The target was coenzyme PQQ synthesis protein D (PqqD), a small bacterial protein that helps make the cofactor pyrroloquinoline quinone.

Target sequence: MTAFTLNPDTQLQLNPDITFGDVDGEIIALNIQTGFFLNLNSSASYIFSLLDKATPRTLGDIYKQVQAVYDVQDDVCRSEVSGFITHCLEVGLLQQLE

Its site lay mostly on β-strands and their connecting loops. The starting design, a 93-residue minibinder, met it mainly through its first helix and third strand.

Starting design: SLDPAKRALVVRLLLEARVRRRPDLGRALATAKGLELEVEDDPEDPDTQILRAIFSGAVGATNPRGEAVHPFRVERKIVPYVVDALRELYAAQ

This is the structural model for those sequences.
């Protein structure tokens, strides 16, 4: 079992082994090495779009960017964003640096 | 029926994978004498299925049955798209 400890200083980036595209605001992504395919809904796709393969982003910055676009309370934002980030780490869409 | 834009995107992602994937998915698509697709529920994740693309008679196949096997773990709602895209790519070869 892989456990991920997330805090606002956690650095995240897209896994370099993925390929993906967008259809009508929904991302479909494939991790090429593992062969894992999934389709992200619109809000998940927005969060995913904040990350790239080259430049790490902190989880704290991701929270701030989501709150700048969506009118959500802090606790809801942190819960939903961290849940999505954990899922992406588990399935290999993202990687954690620190 | 399948959404044409999502179908096209899944085909594009598979084309990218065939260039970058080990073992050589592109060789299997181009040289296989047959394609069998097996779908099973993922025992670890109810929202995921395991799709195995089994290419019989492919050049460079090393398993004892002469098959090149390419597994995918696929979120359940897009499994029909991946199945359709693999069949389309194989037929186009």
């Amino acid at each position: 079992m892989t456990a991920f400890t997330l805090n606002p200083d956690t650095q995240l980036q897209l896994n370099p082994d993925i390929t993906f595209g967008d259809v009508d605001g929904e991302i479909i992504a494939l991790n090429i090495q593992t062969g894992f395919f999934l389709n992200l809904n619109s809000s998940a796709s927005y969060i995913f779009s904040l990350l790239d393969k080259a430049t790490p982003r902190t989880l704290g910055d991701i929270y701030k960017q989501v709150q700048a676009v969506y009118d959500v309370q802090d606790d809801v934002c942190r819960s939903e964003v961290s849940g999505f980030i954990t899922h992406c780490l588990e399935v290999g869409l993202l990687q954690q640096l620190e | 029926s399948l959404d044409p834009a999502k179908r096209a995107l899944v085909v594009r992602l598979l084309l990218e994978a065939r260039v970058r994937r080990r073992p050589d998915l592109g060789r299997a698509l181009a040289t296989a004498k047959g394609l069998e697709l097996e779908v099973e529920d993922d025992p670890e994740d109810p929202d995921t299925q395991i799709l195995r693309a089994i290419f019989s008679g492919a050049v460079g196949a090393t398993n004892p049955r002469g098959e090149a096997v390419h597994p995918f773990r696929v979120e359940r709602k897009i499994v029909p798209y991946v199945v359709d895209a693999l069949r389309e790519l194989y037929a186009a070869q």

Binder Leu9, Val10 and Leu13 covered target Ile28, while binder Arg73 and Glu75 made backbone hydrogen bonds to target Gly35 and Phe37. All structures were computed rather than measured, so every effect on binding is a prediction. Each variant was built on and compared with the baseline, the best design up to that point. Substitutions always refer to the binder.

The first variant, Arg21 to Ile with Glu75 to Asn, was predicted to bind worse. Ile21, in the first helix, touched target Asp17, Ile32 and Gln33. Asn75 kept the strand pairing but lost the hydrogen bond to the backbone of target Asn39, and binder Lys6 lost its salt bridge to target Glu26. These polar losses may have outweighed the added packing.

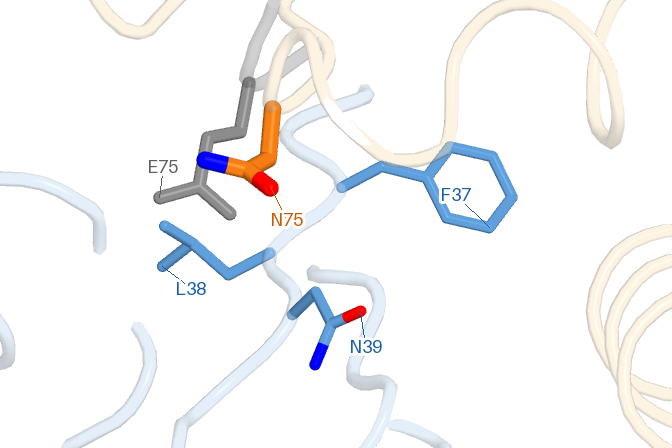
Glu75 to Asn near target Phe37, Leu38 and Asn39, with the old side chain gray, the new one orange and target residues blue. The close-ups each come from a single predicted structure, whose polar contacts are dashed; the text follows the consensus of the predictions, so the two can differ.

Arg18 to His with Thr48 to Ile left predicted affinity about the same. Neither residue at position 18 made a lasting contact. Ile48, in the second strand, leaned on target Phe36, which threonine had only grazed, to no evident benefit.

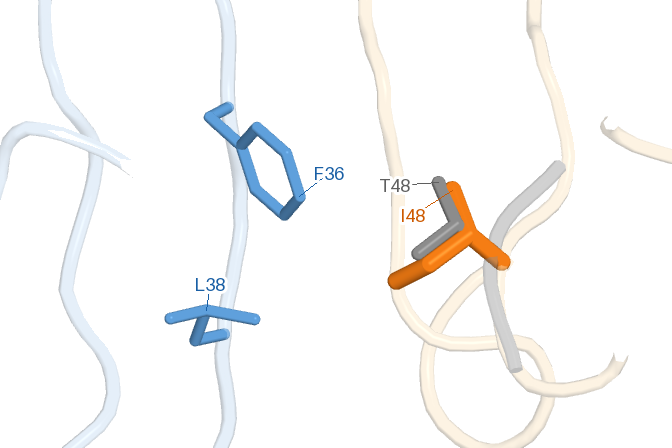
Thr48 to Ile beside target Phe36 and Leu38.

With Ala17 to Arg and Arg22 to Glu, the modelled interaction got weaker. The small helix residue Ala17 had rested against target Ile32, whereas arginine hydrogen-bonded to target Thr19. Loop position 22 stayed peripheral. The binder shifted, possibly to accommodate the longer side chain at 17, and its Lys6 exchanged target Glu26 for Asp24.

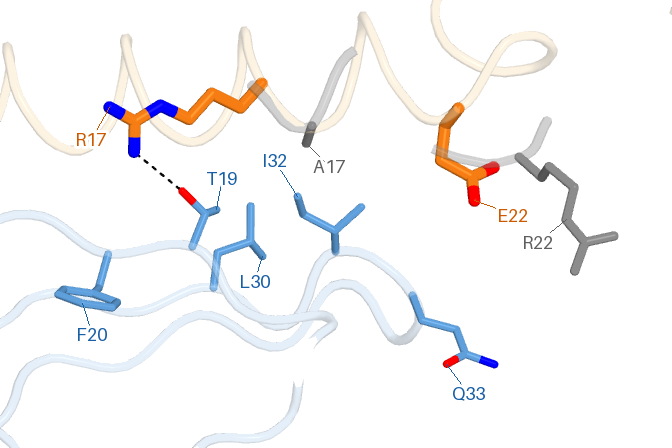
Ala17 to Arg and Arg22 to Glu near target Thr19, Ile32 and Gln33.

Predicted affinity fell sharply for Leu13 to Phe with Val82 to Thr. No reliable pose emerged. Leu13 had nestled among target Thr19, Phe20, Ile28, Ala29 and Phe37, where a rigid ring may not fit. Val82, in the third helix, had also touched target Phe37, and threonine made that position more polar.

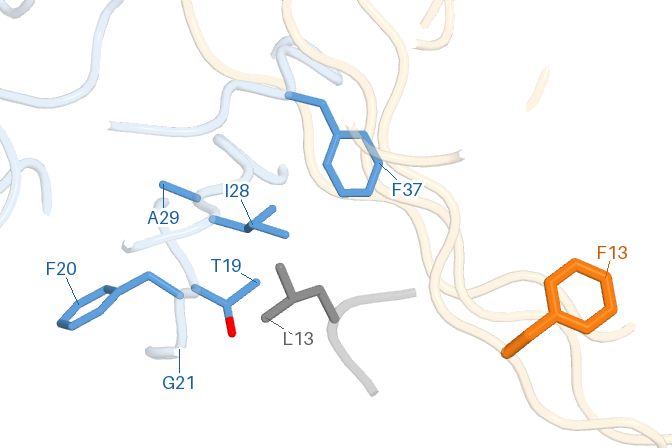
Leu13 to Phe, laid onto the earlier pose, among target Thr19, Phe20, Ile28 and Phe37.

Glu16 to Leu combined with Glu75 to Lys was far inferior by the score. Again the binder could not be placed with confidence. Glu16, in the first helix, had lain against target Thr19, and Glu75 had hydrogen-bonded to the backbone of target Asn39. Lysine cannot accept such a bond, though either substitution could have been responsible.

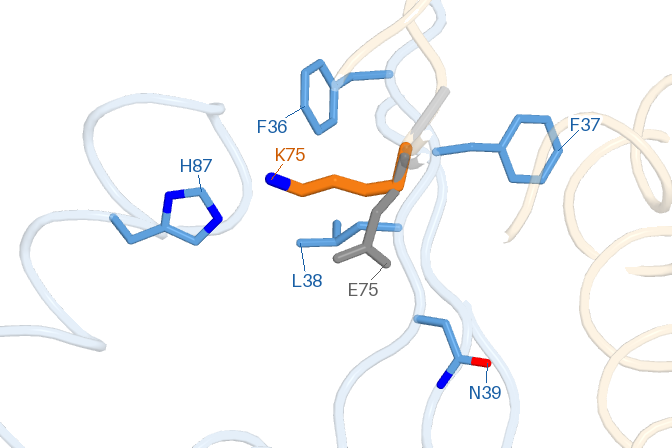
Glu75 to Lys, laid onto the earlier pose, near target Phe37, Leu38 and Asn39.

The variant carrying Arg21 to Val and Arg73 to Ala was predicted to bind far worse. Val21 still reached target Ile32, and Ala73 retained both the strand pairing and contact with target Phe36. Binder Glu16 came off target Thr19, but the contacts explained little of so large a drop.

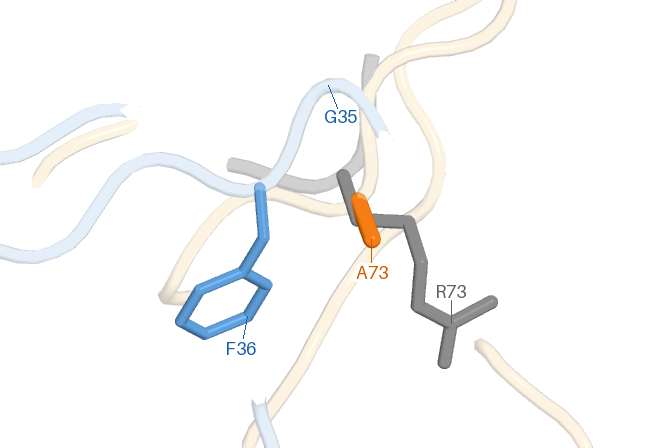
Arg73 to Ala beside target Gly35 and Phe36.

Leu9 to Glu together with Arg20 to Ile was expected to reduce affinity. Glu9 stayed near target Gly21 and Val23 but lost Ile28, plausibly because a carboxylate suits that nonpolar patch poorly. Further along the helix, Ile20 gave up arginine's hydrogen bond to the backbone of target Pro16 and its contact with target Ile32.

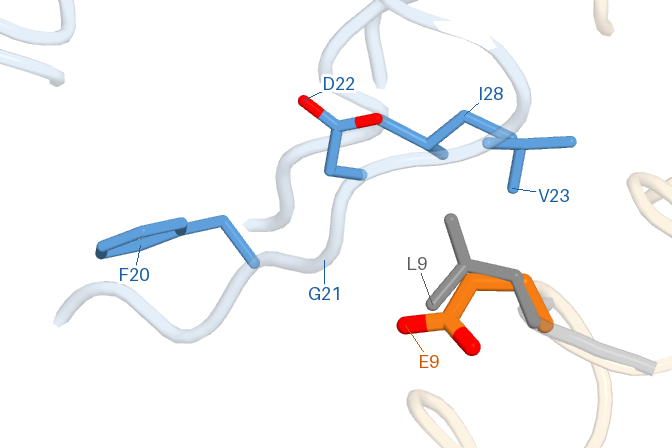
Leu9 to Glu near target Gly21, Val23 and Ile28.

For Arg18 to Met with Pro71 to Glu, predicted affinity rose, and this variant became the baseline. Met18 had no persistent target contact, and Glu71 only brushed target Thr34 and Gly35, as proline had. The contacts did not account for the gain. Replacing proline, which lacks a backbone NH, may have steadied the third strand.

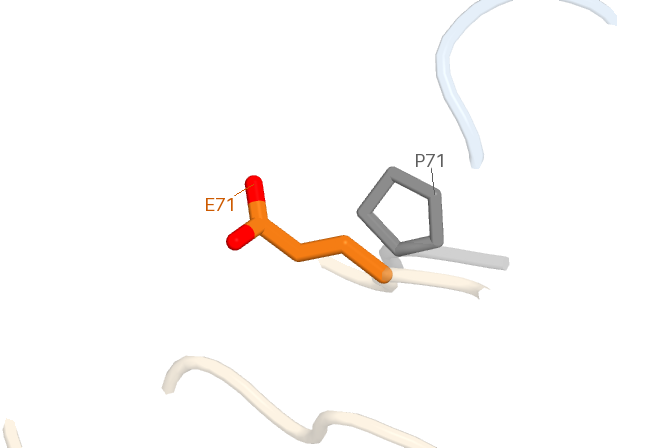
Pro71 to Glu, with no target residue close enough to be drawn.

Three substitutions, Ala5 to Gln, Lys77 to Gln and Ile78 to Ala, made the modelled interaction much weaker. Gln5 still met target Val23. In the third helix, however, Gln77 lost target Asn39, and Ala78 lost target Phe37, Leu38 and Asn39. Uncovering this end of the paired strand was a likely cost.

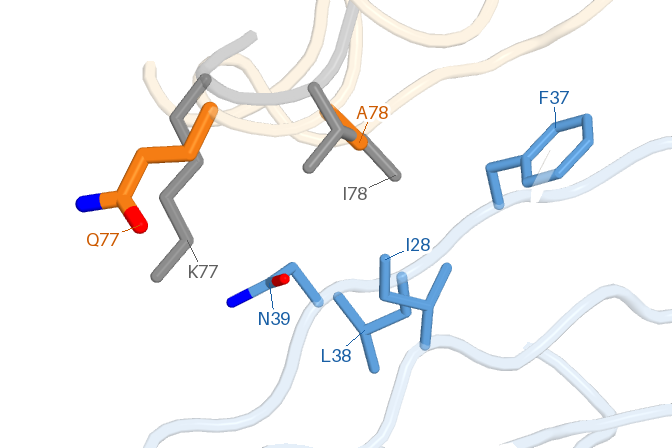
Ile78 to Ala and Lys77 to Gln near target Phe37, Leu38 and Asn39.

Ala5 to Met with Glu16 to Leu was predicted to bind far worse. Met5 hardly reached target Val23, and Leu16 lost the hydrogen bond that glutamate made to target Thr19 in this baseline. Binder Val10 and Leu13 also left target Phe37, suggesting that the helix sat less snugly.

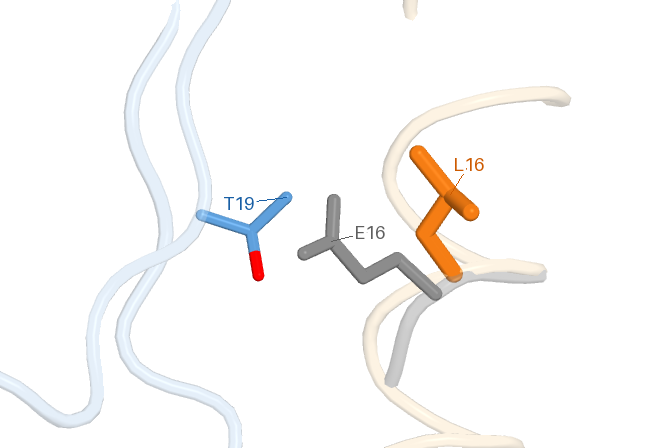
Glu16 to Leu beside target Thr19.

Glu16 to Ala with Thr48 to Pro was about level with the baseline by the score. Ala16 touched target Thr19 without a hydrogen bond, and Pro48 settled against target Phe36. That bond therefore seemed dispensable. If position 16 had contributed to the two leucine results, side-chain shape was a likelier reason.

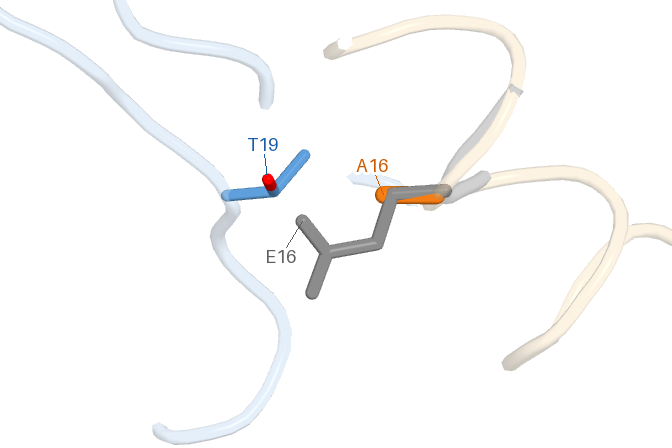
Glu16 to Ala beside target Thr19.

Predicted affinity fell with Ala5 to Val and Arg22 to Phe. Val5 kept the contact with target Val23. Phe22 spread over target Ile32, Gln33 and Gly35 but could not replace the hydrogen bond that arginine now made to the Ile32 backbone. The salt bridge from binder Lys6 to target Glu26 also disappeared, so polar losses may again have outweighed packing.

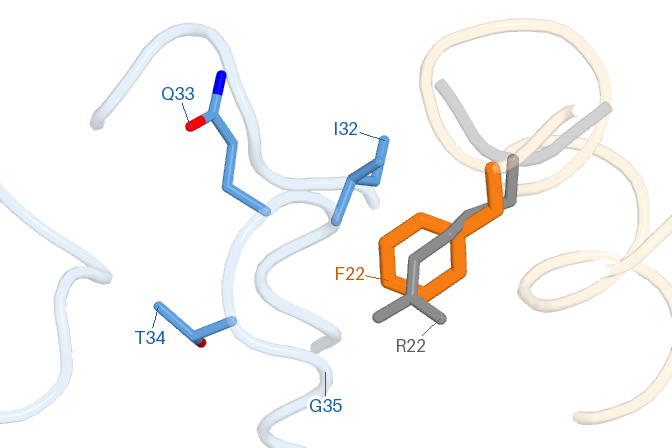
Arg22 to Phe near target Ile32, Gln33 and Gly35.

Ala5 to Thr, Lys6 to Ser and Arg21 to Trp were together expected to reduce affinity greatly. Thr5 lost target Val23, and Ser6 lacked lysine's bonds to target Glu26 and Asn39. Trp21 kept target Ile32 but lost the salt bridge that Arg21 made to target Asp17 in this baseline. The pose shifted, perhaps because both ends of the helix had lost a charged anchor.

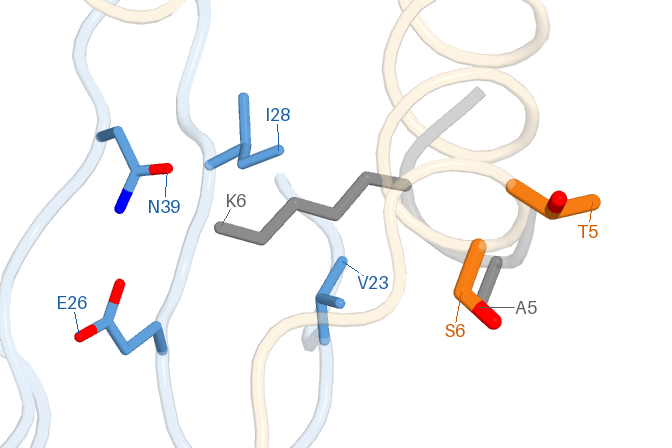
Lys6 to Ser and Ala5 to Thr near target Val23, Glu26, Ile28 and Asn39.

The variant with Arg7 to Ile and Leu14 to Asn was predicted to bind better and became the baseline. The pose shifted, and Ile7 met target Ile28, where arginine had made no lasting contact. Leu14 had touched only target Phe37. Asn14 added contacts including target Thr19 and Leu30, and hydrogen-bonded to Thr19 and the backbones of Phe20 and Ile28. An amide both donates and accepts hydrogen bonds, which probably suited these strands, although Ile7 may have shared the credit. Binder Lys6 switched its salt bridge to target Asp24.

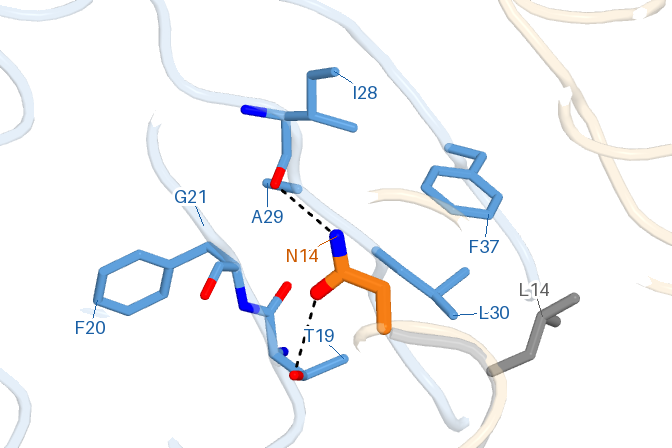
Leu14 to Asn, with the old binder laid onto the new pose, among target Thr19, Phe20, Ile28, Leu30 and Phe37.

With Leu2 to Pro, Glu75 to Thr and Tyr90 to Lys, the modelled interaction got stronger, and all three were carried forward. Pro2 kept target Glu26 but left Val23, while position 90 stayed off the interface. Thr75, a residue well suited to strands, preserved the pairing and the hydrogen bond to target Asn39, and now also nestled against that residue. Binder Lys77 gained a salt bridge to target Glu26, another possible source of the gain.

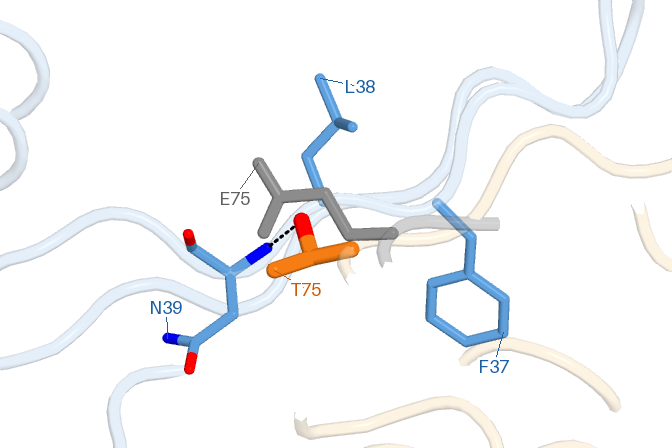
Glu75 to Thr beside target Phe37, Leu38 and Asn39.

Lys6 to Phe with Ala17 to Arg lowered predicted affinity steeply. Phe6 retained target Val23 but could not form the salt bridge to Asp24. Arg17 again hydrogen-bonded to target Thr19, while binder Ile7 came away from target Ile28. Lost charge pairing and crowding under the helix were both plausible causes.

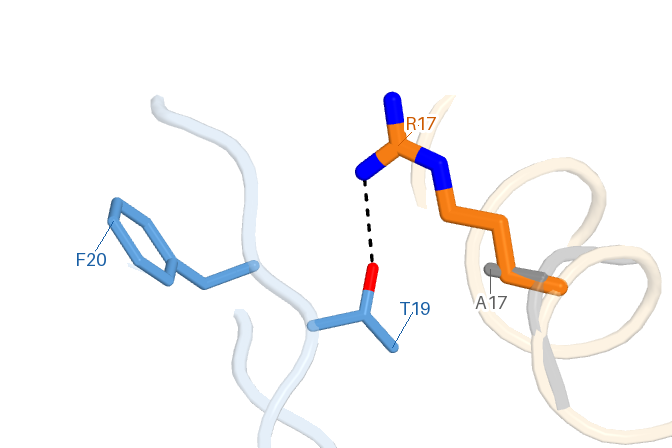
Ala17 to Arg near target Thr19 and Phe20.

Asn14 to Gln, Arg21 to Tyr and Val82 to Asn gave a variant far inferior by the score. It adopted a different pose. Gln14, one methylene longer, lost all of asparagine's hydrogen bonds. Tyr21 kept target Ile32 but lost the bonds to Pro16 and Asp17, and Asn82 left target Phe37 for Asn41. With three anchors altered, none could be singled out.

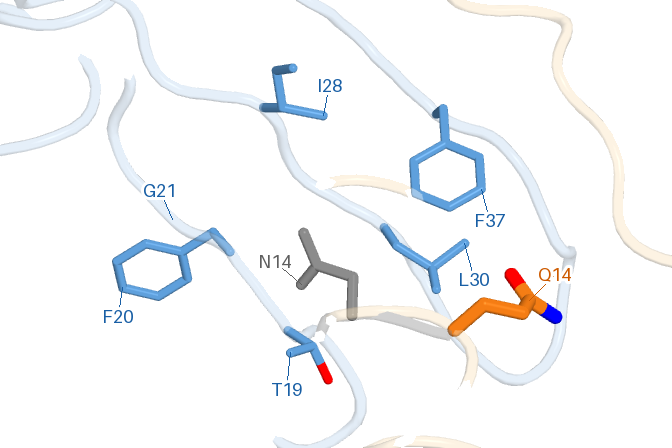
Asn14 to Gln among target Thr19, Phe20, Ile28, Leu30 and Phe37.

Predicted affinity held about steady with Ile7 to Leu, His70 to Phe and Thr75 to Ser. Leu7 reached target Val23 as well as Ile28, and position 70 made no lasting contact. Ser75 reproduced threonine's contacts, suggesting that either small hydroxyl side chain would serve. Binder Asn14 lost its bond to target Ile28 without an evident net cost.

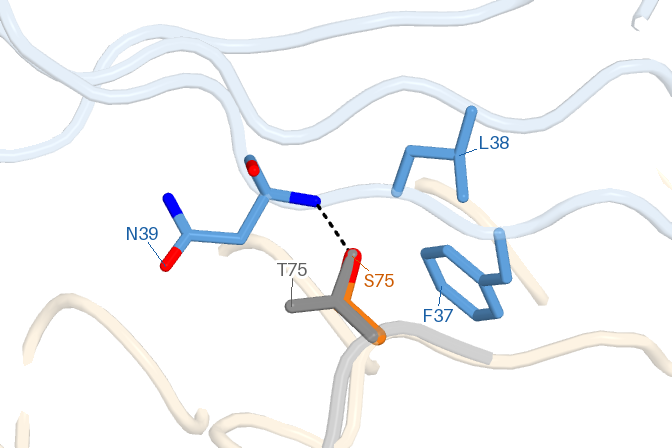
Thr75 to Ser beside target Phe37, Leu38 and Asn39.

Asp3 to Ser, Glu44 to Asp and Lys77 to Arg left the modelled interaction essentially unchanged. Ser3 lost a backbone hydrogen bond to target Asp24, and loop position 44 stayed away from the target. Arg77 kept the salt bridge to target Glu26 and the hydrogen bond to Asn39, so either basic residue appeared adequate.

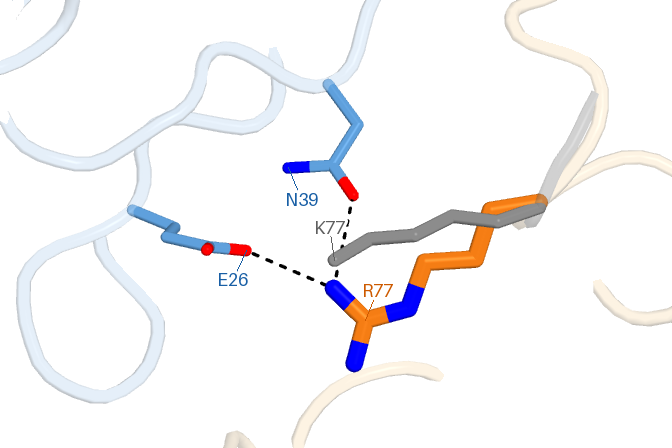
Lys77 to Arg near target Glu26 and Asn39.

The best design was the baseline carrying Leu2 to Pro, Arg7 to Ile, Leu14 to Asn, Arg18 to Met, Pro71 to Glu, Glu75 to Thr and Tyr90 to Lys. It was predicted to bind far better than the start, with a confidently modelled interface.

Final design: SPDPAKIALVVRLNLEAMVRRRPDLGRALATAKGLELEVEDDPEDPDTQILRAIFSGAVGATNPRGEAVHEFRVTRKIVPYVVDALRELKAAQ

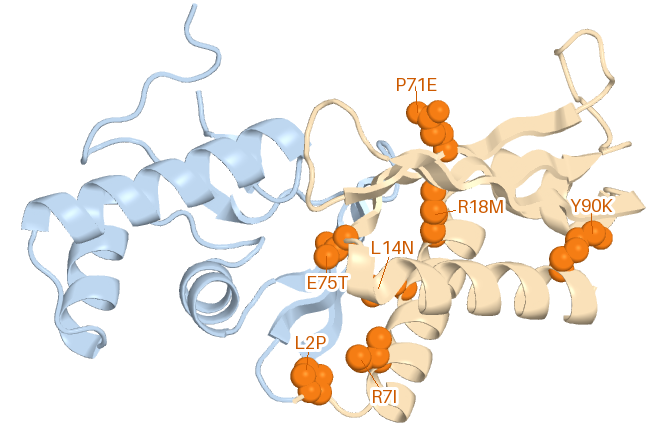
The final complex, with the target pale blue, the binder pale orange and side chains that differ from the start as orange spheres.

The predictions favored a binder that paired its strand, at positions 73 to 75, with target Gly35 and Phe37, with threonine or serine at 75 bonding to target Asn39. They favored aliphatic side chains over target Val23, Ile28, Leu30, Ile32 and Phe37. In the final pose these came from binder Ile7, Val10, Val11, Leu15, Met18, Val74, Ile78 and Val82. Amid this packing, binder Asn14 supplied hydrogen bonds to target Thr19 and the neighbouring backbone. Basic residues lined the acidic rim, with binder Lys6 at target Asp24, Arg21 at Asp17 and Lys77 at Glu26, while binder Arg22 bonded to the backbone of target Ile32.

Because substitutions came in groups, the warnings were less certain than any single-site test would give. The predictions disfavored replacing binder Lys6, Arg21 or Arg22, stripping the side chain from Ile78 and making Val82 polar. They also went against arginine at 17, glutamine for Asn14, asparagine or lysine at 75 and, in the earlier pose, leucine at 16 or anything larger than alanine at 5.